# Editing a nanobody against the protease Prp

Our target is the bacterial ribosomal processing cysteine protease Prp.

Target sequence: MLKVRFREDGRGRLSSFSAEGHVEYAVETDDVVCAAASAILQAAWLGLQEHLQIAVEAERSPGTLRLRWGEDGRASREAQAVLGTARLAIETLARQYPQNIAVSTARD

Starting nanobody, numbered sequentially along the chain: QVQLVESGGGLVQPGRSLRLSCAASGYNLDMYDVAWYRQAPGKQRELVASIDIMLYTKYADSVKGRFTISRDNGKNTVYLQMNSLKPEDTAVYYCNVEGGRYWGQGTQVTVSS

In silico complex, binder last:
Amino acid sequence: MLKVRFREDGRGRLSSFSAEGHVEYAVETDDVVCAAASAILQAAWLGLQEHLQIAVEAERSPGTLRLRWGEDGRASREAQAVLGTARLAIETLARQYPQNIAVSTARD
Amino acid sequence: QVQLVESGGGLVQPGRSLRLSCAASGYNLDMYDVAWYRQAPGKQRELVASIDIMLYTKYADSVKGRFTISRDNGKNTVYLQMNSLKPEDTAVYYCNVEGGRYWGQGTQVTVSS
């Protein structure tokens, strides 16, 4: 089960996301659903950092990825569109594969 | 300018180990899936192993249980640990990013019986 959590700040702007699985370091998987989720999250990371030049703080260990960004990402309409699209895509995938992906949004 | 440089190849006896490295400059590997491919003389290039941004891995059946792909967080480097080497593993090994967009020059691995 991959668990994806988005976080909104007090103004409802997306401020971070995390993804966490049950898996240990260097885990092998043939699960195409997990690969699709990883690709969606990668697209959000690229959109922020490579396309929009927004600094992203990343923390990573086997099966775990946490990304956060500062006011530049929270205040940018373009960044929020990238992040909002990624959230919609993850939510759609989670509805199709509820045994593989869980998604939630928490608010400060 | 993006450059990927493979290293760690060599001539080894069957049953021994090698560790290959793929180091990048001008490019942040942490944000991309990275794969190792190999090509033996007269054969097509084949996928050996891949690792995604979540550290999930995939392996060719011929190397499962013997090879391990990994990332070194913060060093912009990906590794291929190759244990229990066989003559059939003899090939030039390449690292690759973005589904073939960037390739290294390759490193030769020769396993002689």

Every structure and binding change we discuss is computed, not measured.

## 1. Design D30W/D52R/L55I

We begin with binder Asp30, salt-bridged to target Arg60; Asp52, hydrogen-bonded to target Ser38; and Leu55, resting on target Arg60 through Pro62. Against Prp, the variant shows a large predicted loss in affinity. No reliable pose emerges, so we cannot assign blame. The starting sequence remains our incumbent, the best design so far.

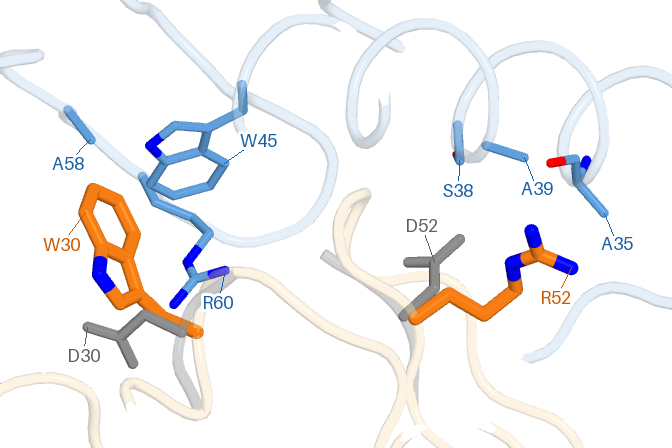
D30W and D52R are overlaid on the earlier pose near target Ser38 and Arg60, with old side chains gray, new ones orange and target residues blue. Throughout, dashed lines are the polar contacts of just the one model drawn; a bond that most other predictions lack is treated as absent in the text.

## 2. Design D52N/I53V/L55W

Again we edit binder Asp52, beside target Ser38, and Leu55, beside target Pro62, adding Ile53, which touches target Gln42 and Trp45. The predicted bond with Prp is stronger than the incumbent's, and we keep all three edits.

Asn52 only grazes Ser38, Val53 meets Ser38 and Gln42, and Trp55 spreads over target Tyr25 and Ser61 through Gly63. The broad ring may bury more surface, though its contribution isn't isolated.

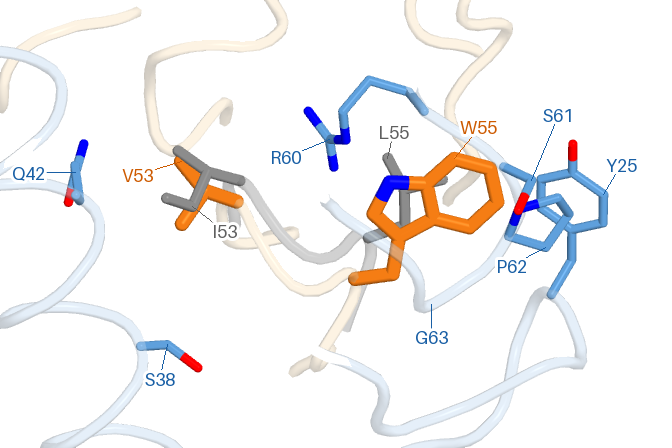
I53V and L55W appear with target Tyr25, Ser38, Gln42 and Arg60 through Gly63.

## 3. Design M31K

Binder Met31, in CDR1, lies against the target's helical Trp45, Leu46 and Gln49. Compared with the incumbent, lysine is predicted to do worse. Yet it hydrogen-bonds to Gln49 and forms a salt bridge with target Glu50. Perhaps those bonds cannot repay the cost of drawing a charge out of water beside hydrophobic residues.

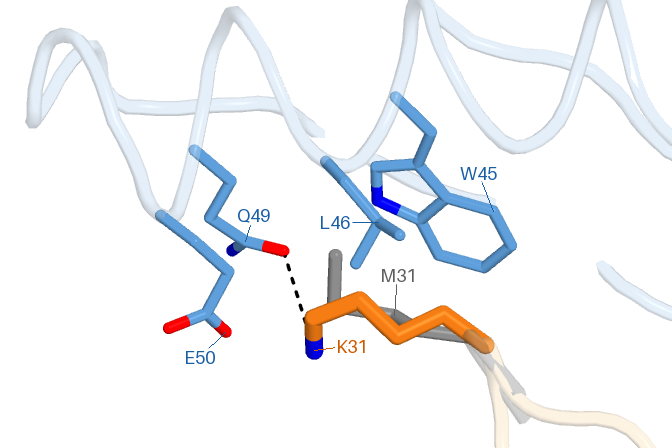
M31K is shown against target Trp45, Leu46, Gln49 and Glu50.

## 4. Design N28A/D33L

In CDR1, Asn28 brushes target Trp45, and Asp33 brushes target Gln42. Here the edits lower predicted binding. Neither replacement holds a contact, and binder Asp30 and Val53 lose their backbone hydrogen bonds to target Arg60. The original polar residues may help position the loops.

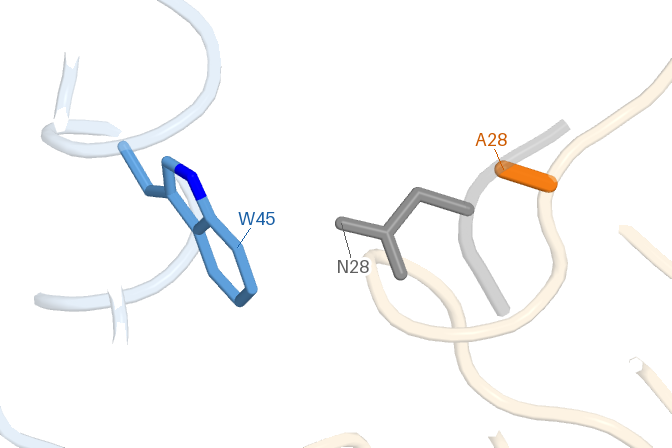
N28A is shown near target Trp45.

## 5. Design Y32R/Y56F

Now take two binder tyrosines: Tyr32 touches target Leu46, and Tyr56 touches target His22, Thr29 and Cys34. The prediction is a poorer binder than the incumbent.

Arg32 trades Leu46 for a salt bridge to target Glu50, while Phe56 keeps only Cys34. Binder Thr57 also loses its backbone bond to Thr29. These losses plausibly outweigh the new charge pair.

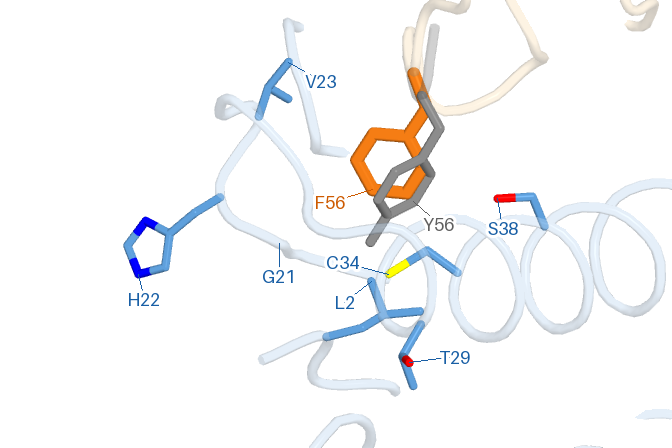
Y56F appears among target His22, Thr29 and Cys34.

## 6. Design N28Q

Binder Asn28, at the edge of target Trp45, grows by one methylene. Carrying this edit, the nanobody forms a weaker modelled interaction than the incumbent. Gln28 finds no lasting partner, and binder Trp55 and Ser70 lose contact with target Gly63 and Tyr25, respectively. The local contacts don't explain why.

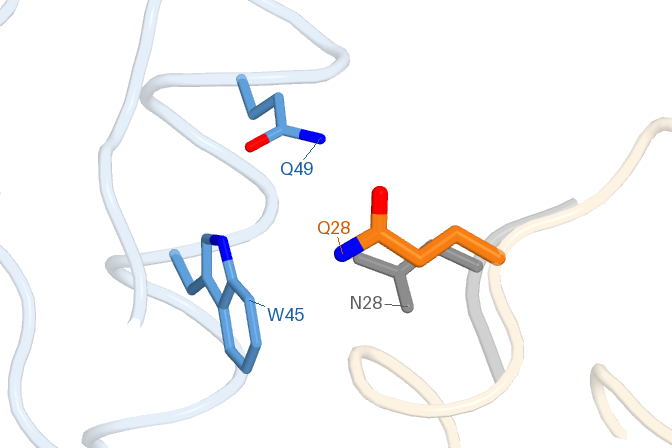
N28Q is drawn with target Trp45 and Gln49.

## 7. Design D33L/Y56N/Y59G

Binder Asp33 skims target Gln42, Tyr56 covers target His22, Thr29 and Cys34, and Tyr59 leans on target Glu28. This variant suffers a large loss in computed affinity. We have no trustworthy pose, but removing two aromatic rings could cost packing, and glycine could loosen the backbone.

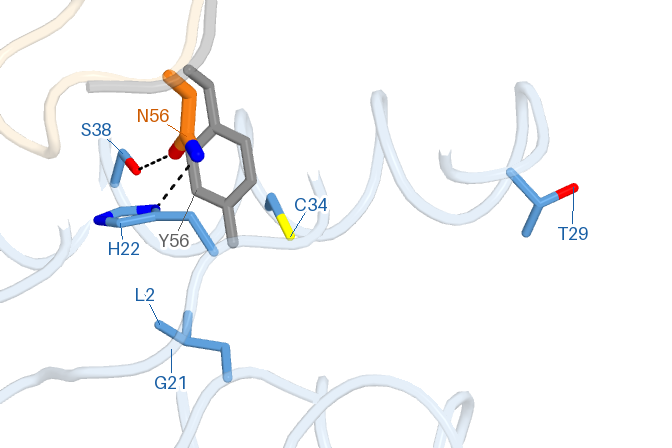
Y56N is shown with target His22, Thr29 and Cys34.

## 8. Design M54F

Binder Met54, in CDR2, sits between the target's strand residues Ala19 and Leu65 and helical Ser38. With phenylalanine, the predicted bond is stronger, giving us a new incumbent.

The ring keeps those neighbors and adds target Leu2 and Leu41, while its backbone bonds to target Arg60. Binder Trp55 now reaches Leu2 and Ala19, and binder Asn52 hydrogen-bonds to Ser38. This single edit suggests a hydrophobic pocket with room to fill.

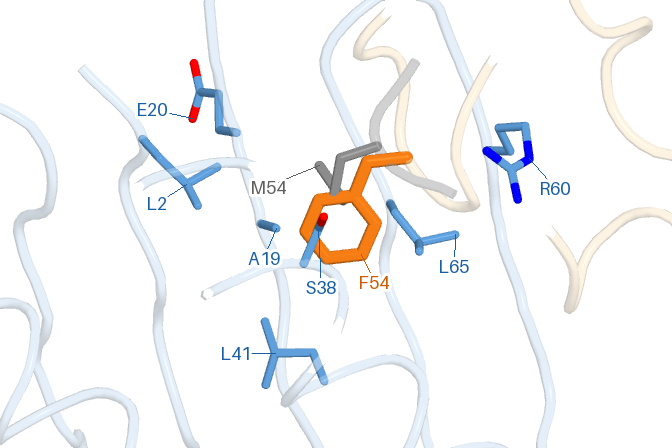
M54F appears among target Leu2, Ala19, Ser38, Leu41 and Leu65.

## 9. Design M31A/F54M/W55G

Binder Met31 lies on the Trp45 helix, Phe54 occupies the pocket, and Trp55 spans target Leu2, Ala19 through Gly21, Val23, Gly63 and Thr64. Set against the incumbent, the prediction is far worse.

The pose shifts. Ala31 loses target Leu46 and Gln49, Met54 loses target Leu2 and Leu41, and Gly55 holds nothing steadily. Stripping away so much nonpolar surface is the likely cause.

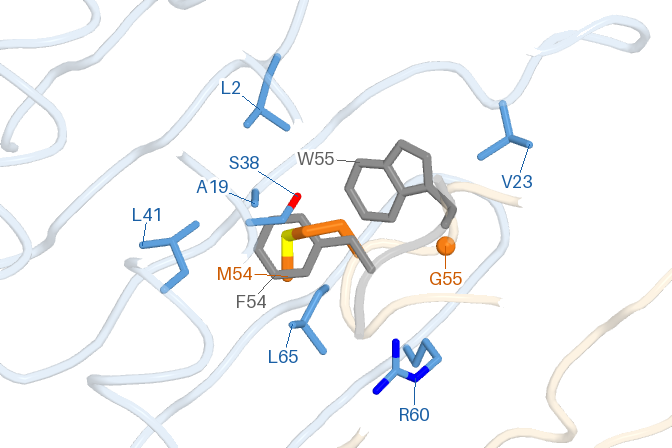
F54M and W55G are drawn with target Leu2, Ala19, Val23 and Leu65.

## 10. Design M31I/F54L

We return to binder Met31, on target Trp45, Leu46 and Gln49, and Phe54, in the pocket. Here the edits raise predicted binding, and both join the incumbent.

Ile31 keeps its helix contacts and adds target Glu50. Leu54 gives up target Leu41 but retains the other pocket contacts. Branched hydrophobic side chains seem to fit these sites, though either edit could be responsible.

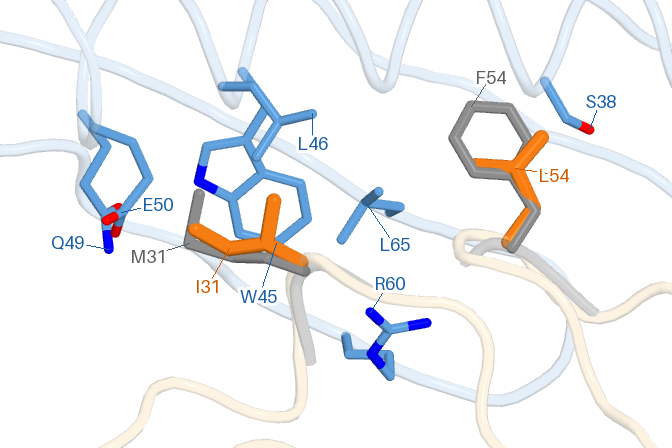
M31I and F54L appear with target Ser38, Trp45, Leu46, Glu50 and Leu65.

## 11. Design Y32F/T57K

Binder Tyr32 rests on target Leu46, while Thr57 hydrogen-bonds to the target's loop backbone at Val27 and Thr29. We get a binder expected to be poorer than the incumbent.

Phe32 still touches Leu46, but Lys57 loses both bonds, and binder Lys64 loses its salt bridge to target Glu28. That points tentatively to a looser hold on the loop.

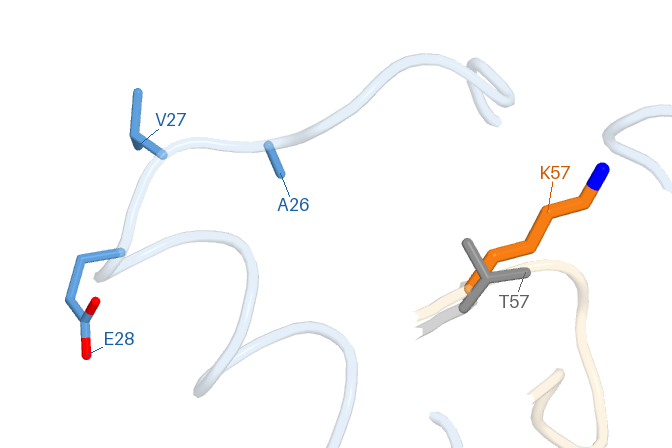
T57K is shown beside target Ala26, Val27 and Glu28.

## 12. Design Y32R/W55L

Binder Tyr32 meets target Leu46, and Trp55 covers the patch around target Ala19 and Gly63. With these edits, the modelled interaction is weaker than the incumbent's.

Arg32 again pairs with target Glu50, Leu55 touches only target Arg60, and the nanobody shifts. Leucine probably cannot cover the patch as a flat ring does.

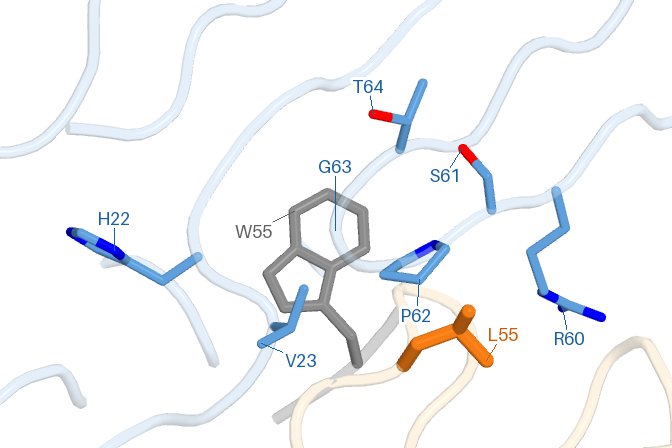
W55L appears with target Val23 and Arg60 through Thr64.

## 13. Design L54D

Binder Leu54 nestles among target Leu2, Ala19, Ser38 and Leu65. Aspartate brings a large predicted loss in affinity, with no dependable pose. The two side chains are similarly shaped, so the likely problem is burying a negative charge in a mostly nonpolar pocket.

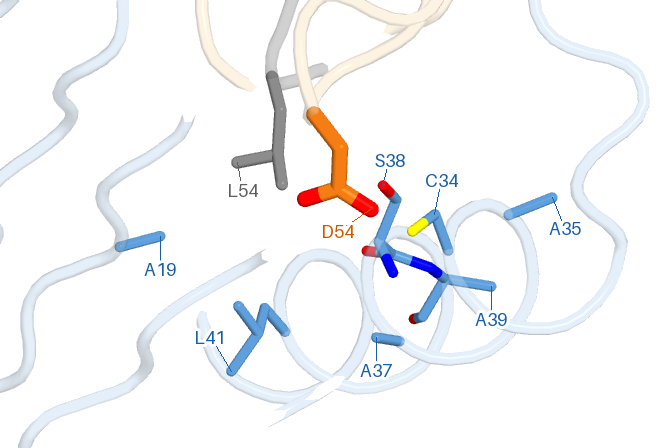
L54D is overlaid on the earlier pose near target Ala19, Ser38 and Leu41.

## 14. Design D33L/N52L/T57M

Binder Asp33 grazes target Gln42, Asn52 bonds to target Ser38, and Thr57 holds target Val27 and Thr29. In this variant, predicted binding is far weaker than in the incumbent.

Both leucines merely brush Gln42. Met57 keeps backbone bonding to Thr29 and reaches target Tyr25, but the Ser38 and Val27 bonds disappear. Nonpolar bulk seems a poor substitute for these polar contacts.

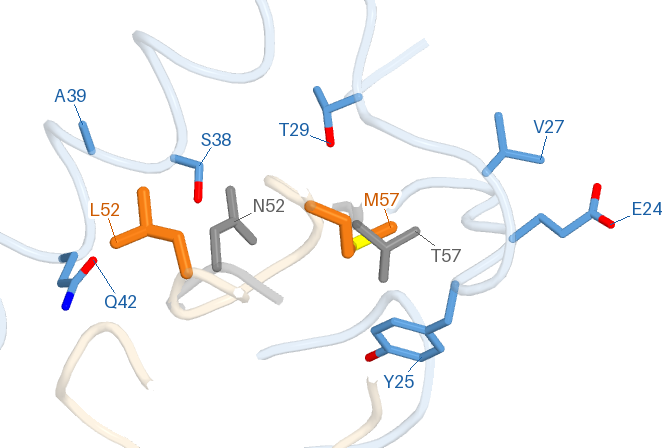
N52L and T57M are drawn with target Tyr25, Val27, Thr29, Ser38 and Gln42.

## 15. Design K58E

We reverse the charge of binder Lys58, which lies against target Glu28. The prediction comes out about equal to the incumbent, which stays. Glu58 makes no persistent contact, suggesting that the lysine's contact contributes little.

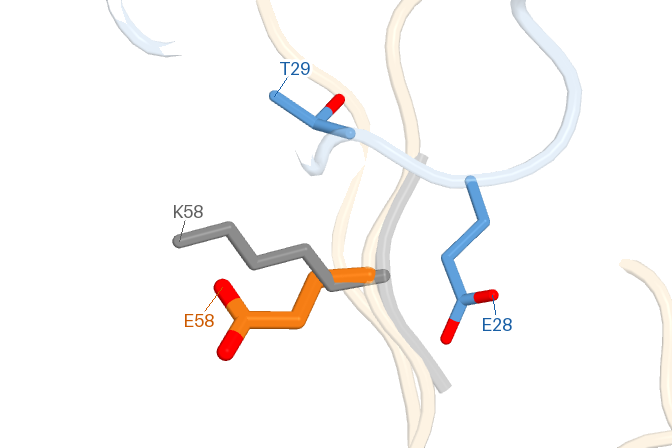
K58E is shown near target Glu28 and Thr29.

## 16. Design Y32F/K58N/E98F

Binder Tyr32 touches target Leu46, Lys58 touches target Glu28, and Glu98, in CDR3, has no regular partner on Prp. Here the edits sharply lower computed binding. The pose is too uncertain to explain this. Since position 58 tolerates glutamate, we might suspect the other edits, but none is isolated.

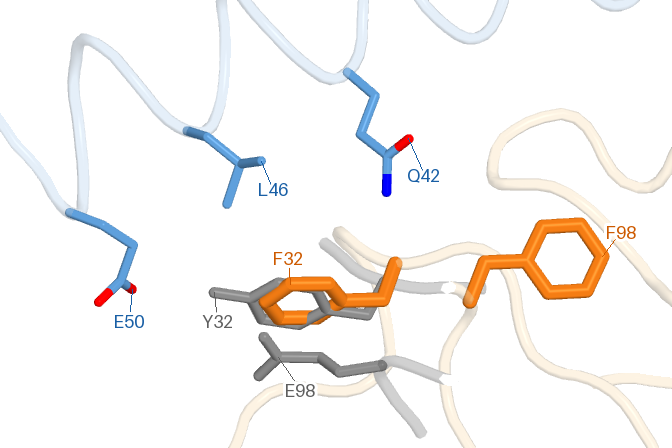
Y32F and E98F appear with target Gln42, Leu46 and Glu50.

## 17. Design W55F/T57V

Binder Trp55 covers the target's Ala19 patch, and Thr57 bonds to target Val27 and Thr29. The result is predicted to be on par with the incumbent, so neither edit is kept.

Phe55 preserves most of the patch and adds target Leu65, while Val57 lets go of the loop. Either those hydrogen bonds are dispensable here or phenylalanine compensates.

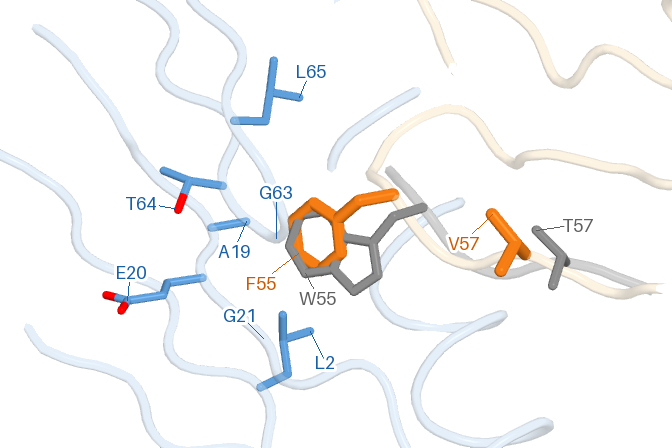
W55F and T57V are shown with target Leu2, Ala19, Gly63 and Leu65.

## 18. Design Y56I/T57I/Y59H

Binder Tyr56 rests on target Thr29 and Cys34, Thr57 bonds to the target loop, and Tyr59 skims target Val27 and Glu28. Carrying these edits, the nanobody forms a far weaker predicted interaction than the incumbent.

The pose moves. Ile56 meets target Tyr25 and Cys34, Ile57 loses its hydrogen bonds, and His59 has no stable contact. Changing these neighbors together probably unseats CDR2.

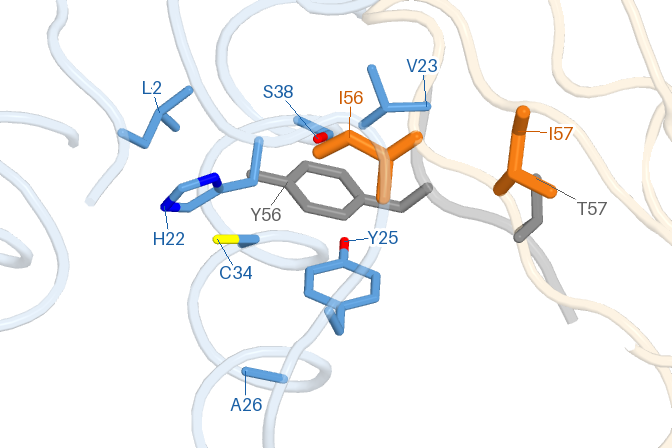
Y56I and T57I appear with target Val23, Tyr25 and Cys34.

## What Prp wants from a binder

Our best is design 10, carrying M31I/D52N/I53V/M54L/L55W relative to the start and predicted to bind far better.

Final sequence: QVQLVESGGGLVQPGRSLRLSCAASGYNLDIYDVAWYRQAPGKQRELVASINVLWYTKYADSVKGRFTISRDNGKNTVYLQMNSLKPEDTAVYYCNVEGGRYWGQGTQVTVSS

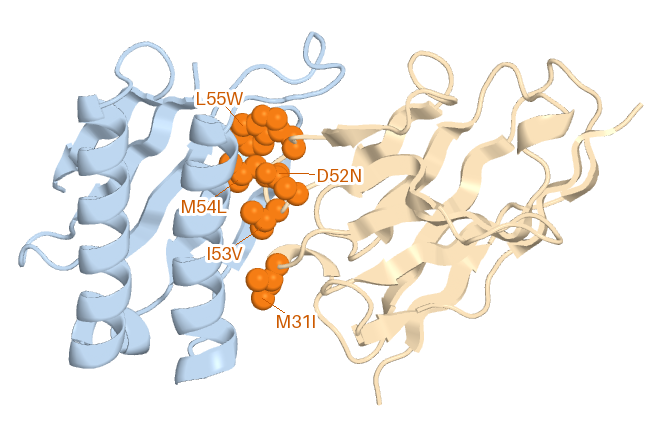
The final complex shows the target in pale blue and the binder in pale orange, with side chains that differ from the start as orange spheres.

The predictions favor an interface carried by CDR1 and CDR2. Binder position 54 suits leucine or phenylalanine in the pocket by target Ala19 and Leu65, and position 55 suits an aromatic ring beside it. Along the target helix bearing Gln42, Trp45 and Leu46, the favored design places Ile31, Tyr32 and Val53.

Around that core, the predictions favor keeping binder Asn52 at target Ser38, Tyr56 at target Cys34 and Thr57 along the loop, although this evidence comes from combined edits, and Val57 is tolerated alongside Phe55. Binder Asn28 is worth retaining despite its faint contact, while position 58 looks more forgiving.

They argue against lysine at 31, aspartate at 54 and losing the rings at 55 and 56. Be wary, too, of chasing salt bridges: every design that gains one with target Glu50 is predicted to bind less well.